A histidine sits between alanine, valine and leucine residues on one helix of the target, a hydrogen-bonding ring in largely nonpolar company. The target is a RapZ C-terminal domain-containing protein from Nocardiopsis, possibly just one domain of it, and the binder is a helical miniprotein of 76 residues.

Target sequence: MPASSLPPRLRMISFGYAHGAPLGMWLVWDLRALLDDPAYVLDDLQRQRTGLDPVIAAHVLTTPGALEVAAGTVAALDLLRRRVGAGPAVIGWGCTGGKHRSVAMAEHLAVAARAAGWVVDVVHRDLHRPVLAG

Starting binder: DDEKEEAAKILKKFKKQLMGAKNPDPDNVIIVILTIGEIVKKTKDEDLIREFNRVARKIAKKHGLTKEEIKKKLNL

The two are predicted to dock like this:
Amino acid sequence: MPASSLPPRLRMISFGYAHGAPLGMWLVWDLRALLDDPAYVLDDLQRQRTGLDPVIAAHVLTTPGALEVAAGTVAALDLLRRRVGAGPAVIGWGCTGGKHRSVAMAEHLAVAARAAGWVVDVVHRDLHRPVLAG
Amino acid sequence: DDEKEEAAKILKKFKKQLMGAKNPDPDNVIIVILTIGEIVKKTKDEDLIREFNRVARKIAKKHGLTKEEIKKKLNL
Repeated sequence: MPASSLPPRLRMISFGYAHGAPLGMWLVWDLRALLDDPAYVLDDLQRQRTGLDPVIAAHVLTTPGALEVAAGTVAALDLLRRRVGAGPAVIGWGCTGGKHRSVAMAEHLAVAARAAGWVVDVVHRDLHRPVLAG
Repeated sequence: DDEKEEAAKILKKFKKQLMGAKNPDPDNVIIVILTIGEIVKKTKDEDLIREFNRVARKIAKKHGLTKEEIKKKLNL
């Protein structure tokens, strides 16, 4: 089949390492090592919320390192575009529980990738799992 | 749980991280501005909204973002 003029496809997978890493990821951000856990600044009620919540997302996005991770992901899109075929390229976003850092960063970069012309599917694998006690 | 106090904390972090950033990607800066703006506007606190606007303008100037570039991204 000839090379497609169709937009490239990208999957963002957020997950918790406590629940095991997914297979098939092309690029993986291990946010446990890179971004401070927002739980240190969240009260008990906020910890039950997820990175889909704008307040939680704002705390993650303003964490030192978040902009660098975002910039690195955007920079990688050119390489991914050259490699992607019929199936989607896959970027993984891992944190401990898969509810805060991974979810917020995956949603943020999905917006950025869509702005760059990608068709983006976001899967929050562990969103509904219990919050891990710290 | 004071929404205004939480927004003020986020705004302080926002200023620190974005003013200190070295050559950040413009699209990421704009997305963060939009995210923080939504949180601040929901408080309906006129002083916080004014402060957010002041900080956002300083950050845009620091990183060479124009009003037109920011407005263009608002429709994403």

All structures and binding effects here are computed estimates, and none has been tested by experiment.

That histidine is the target's His59. The binder's first helix initially runs past it and on to target Thr62, Pro64 and Leu67, while the second helix spans a surface from target Pro54 and Ala58 to His108. Each trial mutates the current lead, at first the starting binder, and is judged against it.

## Positions 6 and 17

What happens if the first helix receives p.Glu6Asp+p.Gln17Lys? The pair is disfavored by the calculation and set aside. Glu6 lay against target Val55 and hydrogen-bonded to His59, while Gln17 rested on target Thr62 and Pro64. The variant, with a shorter acid and a new positive charge, cannot be placed reliably, and neither mutation can be singled out.

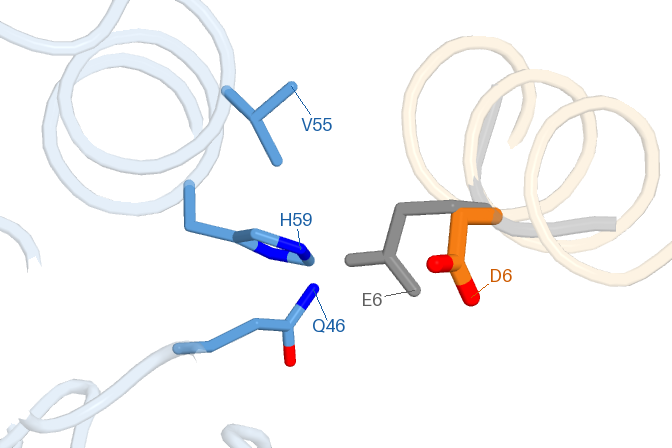
Close-up of p.Glu6Asp laid onto the earlier design's pose, with the old side chain gray, the new one orange, and target Gln46, Val55 and His59 blue. Throughout, dashed lines are the polar contacts of just the one model drawn; some don't hold up in repeat predictions, and the text doesn't count them.

## An acid at 17

How does p.Gln17Glu fare? It is predicted to be helpful, and the variant becomes the current lead. Glutamate keeps glutamine's shape while adding a negative charge, and it rests on the same target residues, Thr62 and Pro64. These unchanged contacts do not explain the gain.

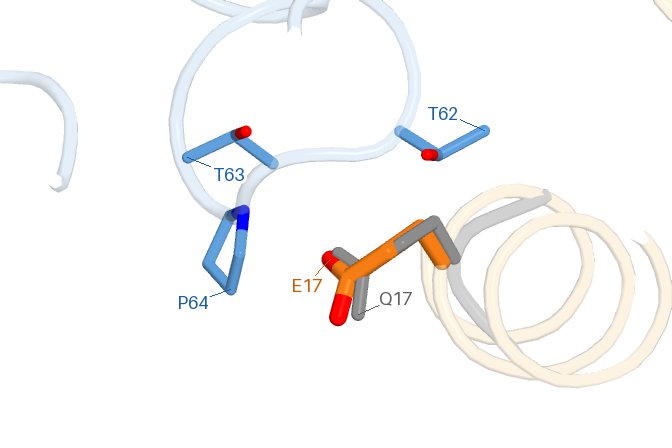
Position 17 in p.Gln17Glu, with target Thr62, Thr63 and Pro64.

## The ring at 14

What comes of trading a first-helix aromatic ring for a branched chain in p.Phe14Leu? The calculation disfavors it, so Phe14 stays. Both side chains only graze target Thr62, but the binder's Ile36 loses contact with target Ala58. Perhaps the ring helps hold the binder's helices in position.

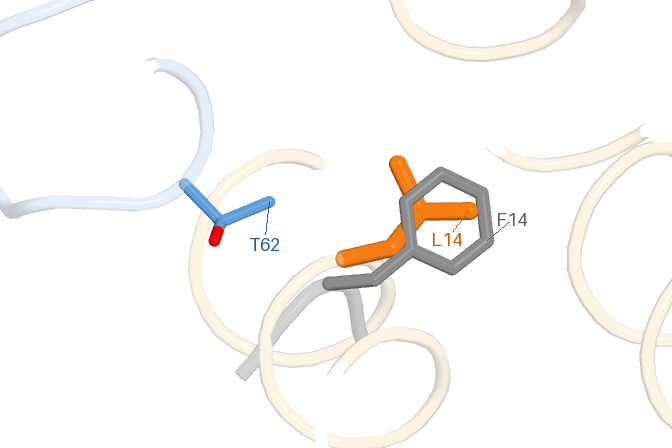
The mutation p.Phe14Leu beside target Thr62.

## Charge reversal at 17

And if the charge is reversed with p.Glu17Lys? This is predicted to be very harmful, and glutamate is kept. Where Glu17 lay against target Thr62 and Pro64, the lysine variant has no dependable binding position. A longer, positive side chain seems to suit this spot poorly, which may also bear on the first trial.

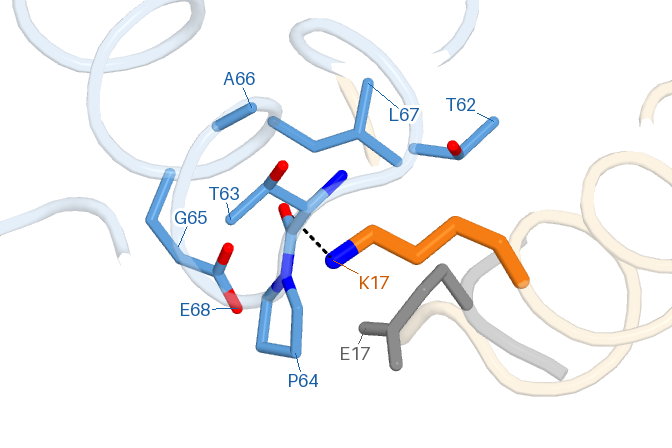
The mutation p.Glu17Lys near the target stretch from Thr62 to Glu68.

## Alanine at 6

What does trimming a side chain with p.Glu6Ala do? The calculation strongly disfavors it, and the current lead stands. A methyl group cannot reproduce Glu6's hydrogen bond to target His59 and offers less surface to Val55. The model no longer settles on a trustworthy complex, suggesting that a polar group here helps locate the first helix.

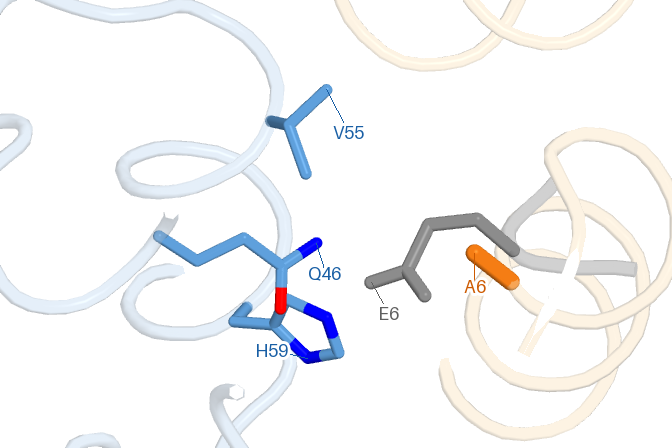
Position 6 in p.Glu6Ala, with target Gln46, Val55 and His59.

## Positions 6 and 31

Suppose both helices get a shorter side chain, through p.Glu6Asp+p.Ile31Val? The combination is predicted to be harmful and is dropped. Asp6 hydrogen-bonds to target Gln46, giving up Val55 and His59. Val31 keeps target His108 but loses Val111 and Ala112, which isoleucine reached. The binder's Lys13 gains a hydrogen bond to target Thr62, while its Asn28 loses the one to His108. Reduced nonpolar coverage may matter, but the mutations cannot be separated.

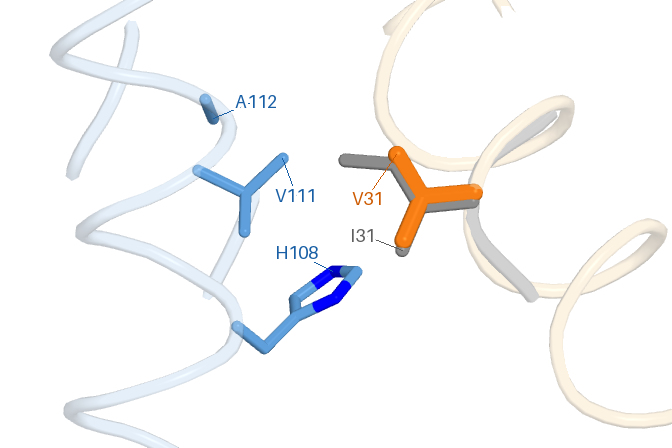
The p.Ile31Val mutation of this pair, with target His108, Val111 and Ala112.

## Leucine at 17

How is a nonpolar side chain received in p.Glu17Leu? It is strongly disfavored by the calculation, so Glu17 remains. Leucine might seem a natural replacement against target Thr62 and Pro64, yet the variant's placement becomes uncertain. With glutamine and lysine also behind glutamate, the position appears to prefer an acid.

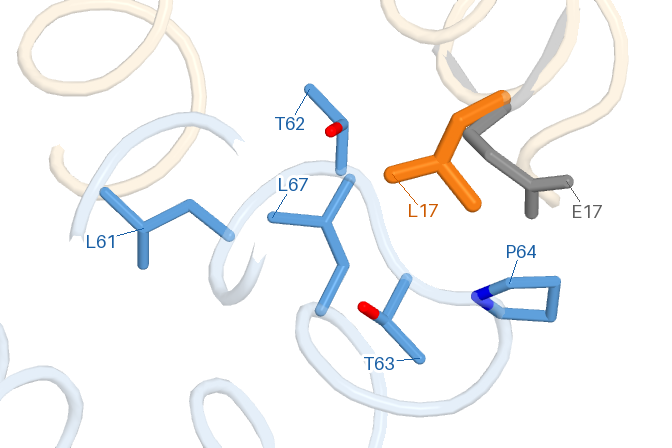
The mutation p.Glu17Leu among target Leu61, Thr62, Thr63, Pro64 and Leu67.

## Positions 2 and 27

What follows from replacing two aspartates with p.Asp2Lys+p.Asp27Ala? The calculation favors the pair, and both enter the current lead. Position 2, near the start of the first helix, has no lasting target contact before or after. In the second helix, Asp27 brushed target Ala115, and alanine makes no stable contact. The binder becomes more positive, but the contacts neither explain the gain nor assign it to either mutation.

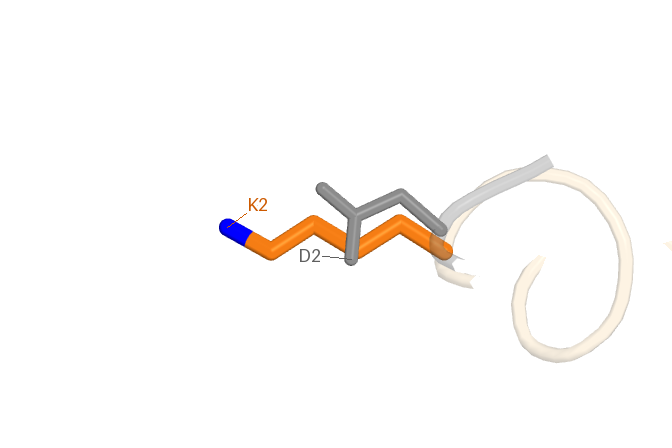
The mutation p.Asp2Lys, with no target residue close enough to draw.

## Positions 14, 21 and 31

What about p.Phe14Glu+p.Ala21Thr+p.Ile31Val? Together they are predicted to be very harmful, and none is kept. Phe14 and the loop residue Ala21 only skimmed target Thr62 and Leu67, respectively, whereas Ile31 lay against target His108, Val111 and Ala112. The variant yields no credible arrangement. Replacing a hydrophobic ring with a charge could unsettle the binder, though any of the mutations may contribute.

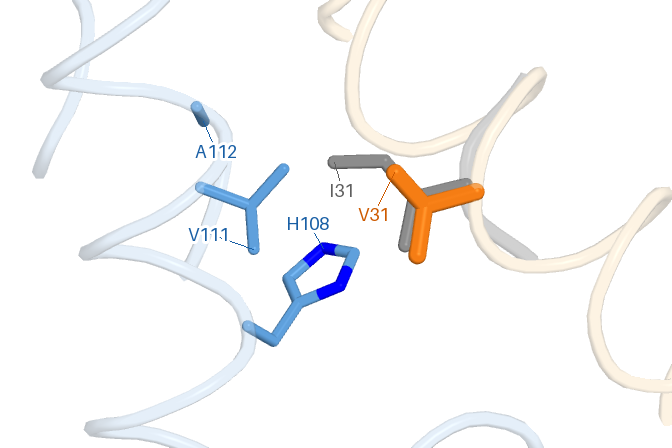
The p.Ile31Val mutation laid onto the earlier design's pose, with target His108, Val111 and Ala112.

## Leucine at 28

What happens when a second-helix amide gives way to hydrocarbon in p.Asn28Leu? The calculation disfavors the swap, leaving Asn28 in place. Asparagine touched target Ala70 and His108, hydrogen-bonding to the backbone of the former and to the latter. Leucine retains only nonpolar contact with Ala70, and the binder's Lys13 loses its bond to the backbone of target His59. In this setting, leucine apparently offers too little in return.

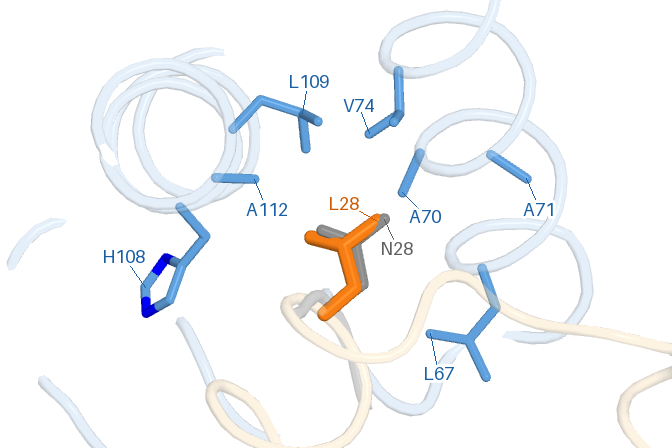
The mutation p.Asn28Leu among target residues including Ala70, His108, Leu109 and Ala112.

## Charge reversal at 38

Does p.Glu38Lys matter? It is predicted to be harmless but brings no clear gain, and it is not adopted. Neither side chain holds a steady target contact from this second-helix position, which fits the indifference to charge.

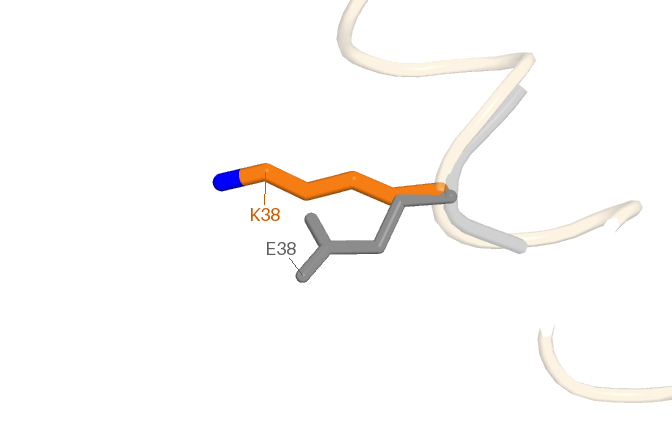
The mutation p.Glu38Lys, with no target residue near enough to show.

## Positions 18, 25 and 42

Where does p.Leu18Asn+p.Asp25His+p.Lys42Asp lead? The calculation weighs heavily against it, and the set is discarded. Leu18 met target Leu67, the loop residue Asp25 met target Val74, and Lys42 had no regular partner. The variant cannot be positioned with confidence. Breaking a leucine-to-leucine contact is a plausible cost, but this trial does not isolate it.

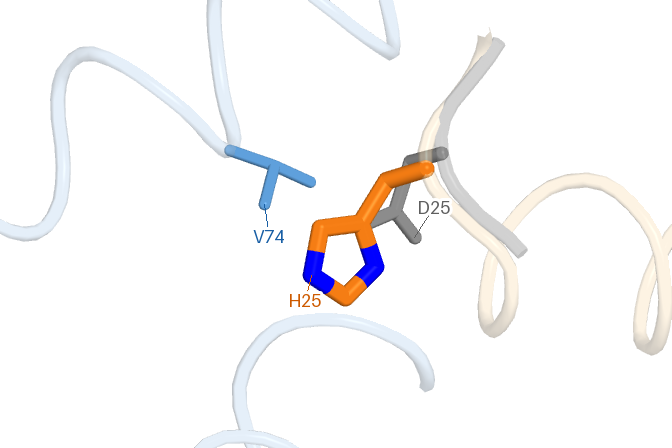
The mutation p.Asp25His beside target Val74.

## Isoleucine at 32

What does one more carbon do in p.Val32Ile? The prediction is essentially unchanged, so Val32 stays. From the second helix, valine touches target Leu61, and isoleucine also reaches Leu67 and His108. There seems to be room for either, but wider contact need not improve predicted binding.

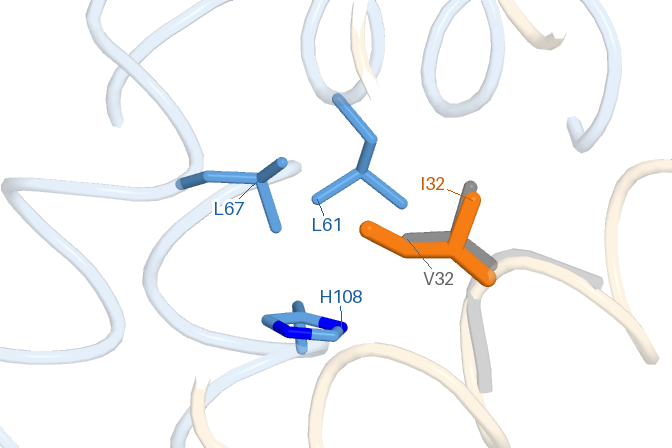
The mutation p.Val32Ile with target Leu61, Leu67 and His108.

## Positions 13, 14 and 17

How does the first helix take p.Lys13Gln+p.Phe14His+p.Glu17Trp? The trio is strongly disfavored by the calculation and goes no further. Lys13 hydrogen-bonded to target His59, including its backbone, and leaned on Thr62; Phe14 grazed Thr62; and Glu17 met Thr62 and Pro64. No reliable complex emerges for the variant. Losing the acid at 17 fits earlier results, though the other mutations may share responsibility.

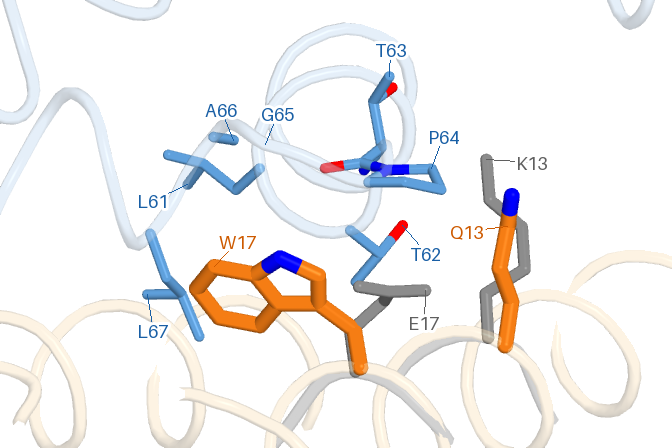
The mutations p.Glu17Trp and p.Lys13Gln laid onto the earlier design's pose, beside target Leu61 through Leu67.

## Methionine at 39

What of a longer, more flexible second-helix side chain, p.Ile39Met? It is predicted to be harmless, without real benefit, and is not retained. Methionine keeps isoleucine's contacts with target Pro54 and Val55 and adds Ala58, while the binder's Thr35 gains target Leu61. However, the binder's Lys13 loses its hydrogen bonds to target His59, and Asn28 no longer nestles against target His108. Gains and losses may cancel.

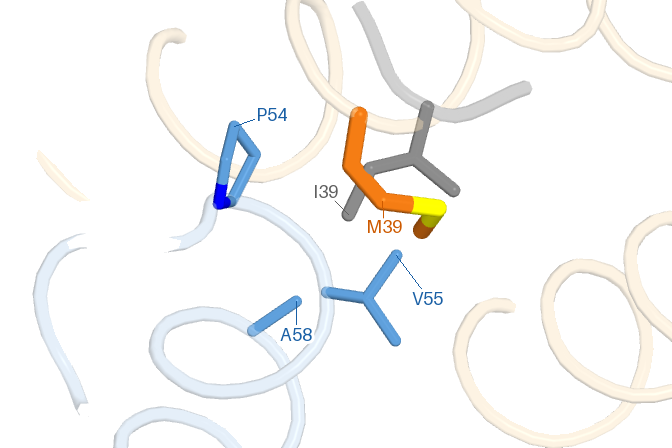
The mutation p.Ile39Met with target Pro54, Val55 and Ala58.

## Arginine at 73

Does the fourth helix respond to p.Lys73Arg? The calculation is indifferent, and the current lead is unchanged. Lysine only brushed target Ala115, and arginine, with the same charge, finds no lasting partner. The position appears peripheral.

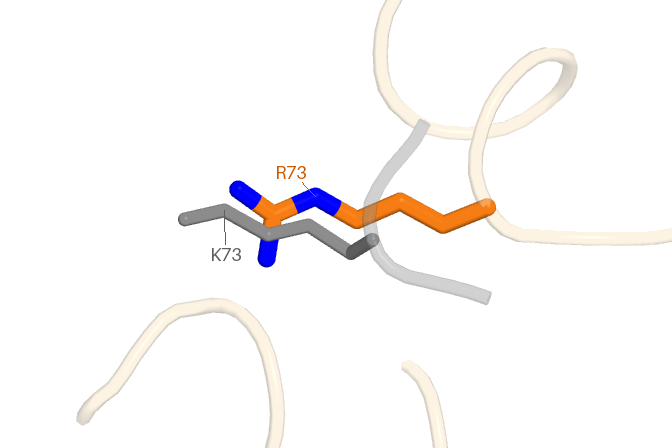
The mutation p.Lys73Arg, with no target residue within drawing range.

## Positions 6, 28 and 31

What results from p.Glu6Asp+p.Asn28Leu+p.Ile31His? The combination is favored by the calculation and becomes the current lead. Asp6 exchanges glutamate's hydrogen bond to target His59 for one to Gln46 and touches Val55. Leu28 gives up asparagine's hydrogen bonds and target Ala70, settling against His108, Leu109 and Ala112. His31 loses isoleucine's contact with target Ala112, keeps His108 and Val111, and adds a hydrogen bond to His108.

Elsewhere, the binder's Lys2 reaches target Asp43, while Lys13 loses its bond to the His59 backbone and Ile36 leaves target Ala58. Leu28 was disfavored alone, as was Asp6 in other company. One reading is that His31 takes over as polar partner to target His108, freeing leucine to occupy a nonpolar patch, but no variant tests His31 alone.

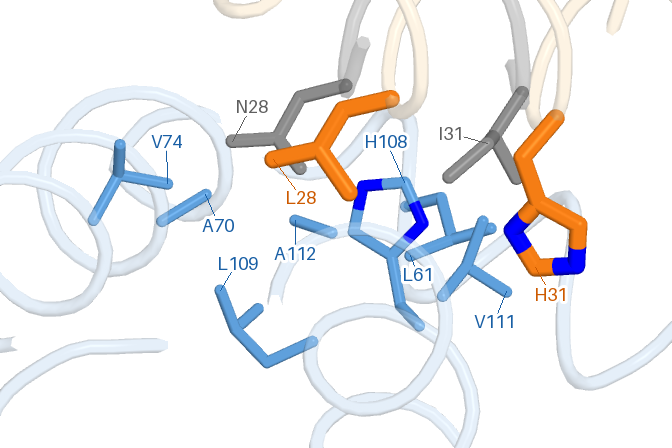
The mutations p.Asn28Leu and p.Ile31His among target residues including His108, Leu109, Val111 and Ala112.

## Tyrosine at 13

What does an aromatic ring do in p.Lys13Tyr? It is predicted to be harmful, so lysine is kept. Tyrosine preserves the contact with target Thr62 but loses the hydrogen bond to His59. Its stiff ring may be unable to place a polar tip where flexible lysine can.

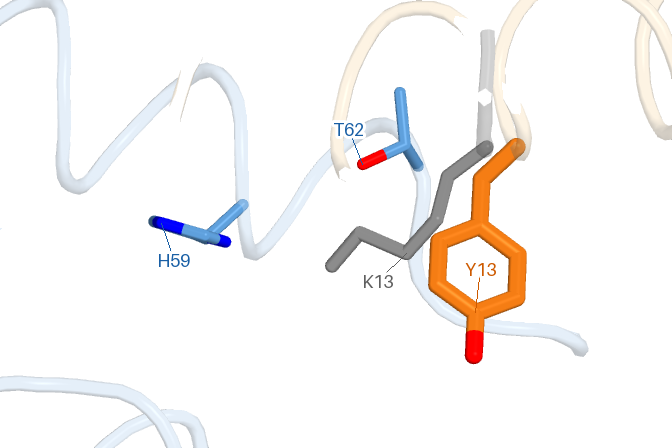
The mutation p.Lys13Tyr with target His59 and Thr62.

## Valine at 39

What if a carbon is removed with p.Ile39Val? The calculation favors it, and valine joins the current lead. It still touches target Pro54 and Val55, while the binder's Lys2 gains target Gln46 and Thr35 gains target Ala57. The smaller side chain may let the helices settle more closely.

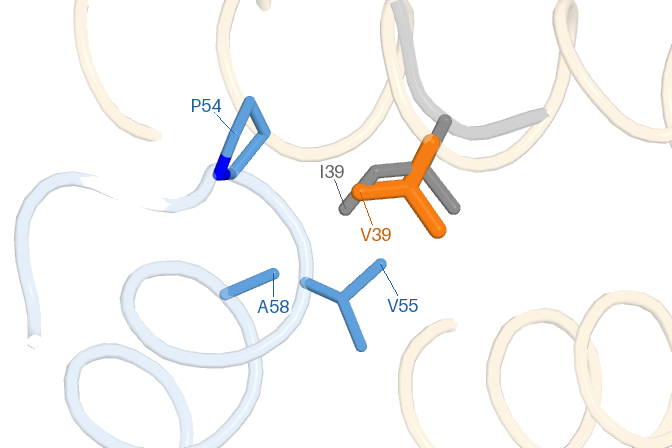
The mutation p.Ile39Val with target Pro54, Val55 and Ala58.

## What the target asks for

The best design overall carries p.Asp2Lys+p.Glu6Asp+p.Gln17Glu+p.Asp27Ala+p.Asn28Leu+p.Ile31His+p.Ile39Val. The calculation strongly favors it over the start and models its interface with confidence.

Final binder: DKEKEDAAKILKKFKKELMGAKNPDPALVIHVILTIGEVVKKTKDEDLIREFNRVARKIAKKHGLTKEEIKKKLNL

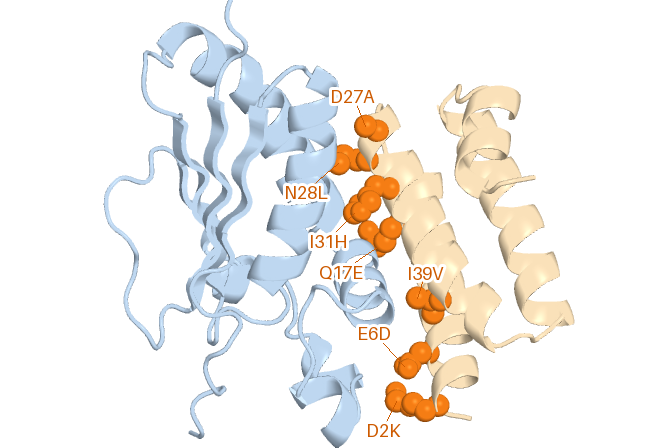
The whole final complex, with the target pale blue, the binder pale orange, and side chains that differ from the start as orange spheres.

Along the first helix, the predictions favor polar side chains around a nonpolar contact, Ile10 against target Ala58 and His59. In the final model, Asp6 hydrogen-bonds to target Gln46 and His59, and Lys2 bonds to the backbone of target Val41 while touching Asp43 and Gln46. Lysine is preferred to tyrosine at 13, although it now only rests on target Thr62. Glutamate is preferred at 17, against target Pro64, despite the like charge of target Glu68 nearby. Beyond it, Leu18 meets target Leu67 and Asp25 meets target Val74.

Along the second helix, the predictions favor modest nonpolar side chains with a polar partner for target His108. Leu28 covers target Leu109 and Ala112, with His31 supplying that hydrogen bond. Val32 meets target Leu61, while Thr35, Val39 and, in the final model, Glu38 gather around target Pro54.

The predictions argue against alanine at 6, lysine or leucine at 17, leucine in place of Phe14, and Leu28 introduced on its own. Extra bulk at 32 or 39 brings no predicted reward.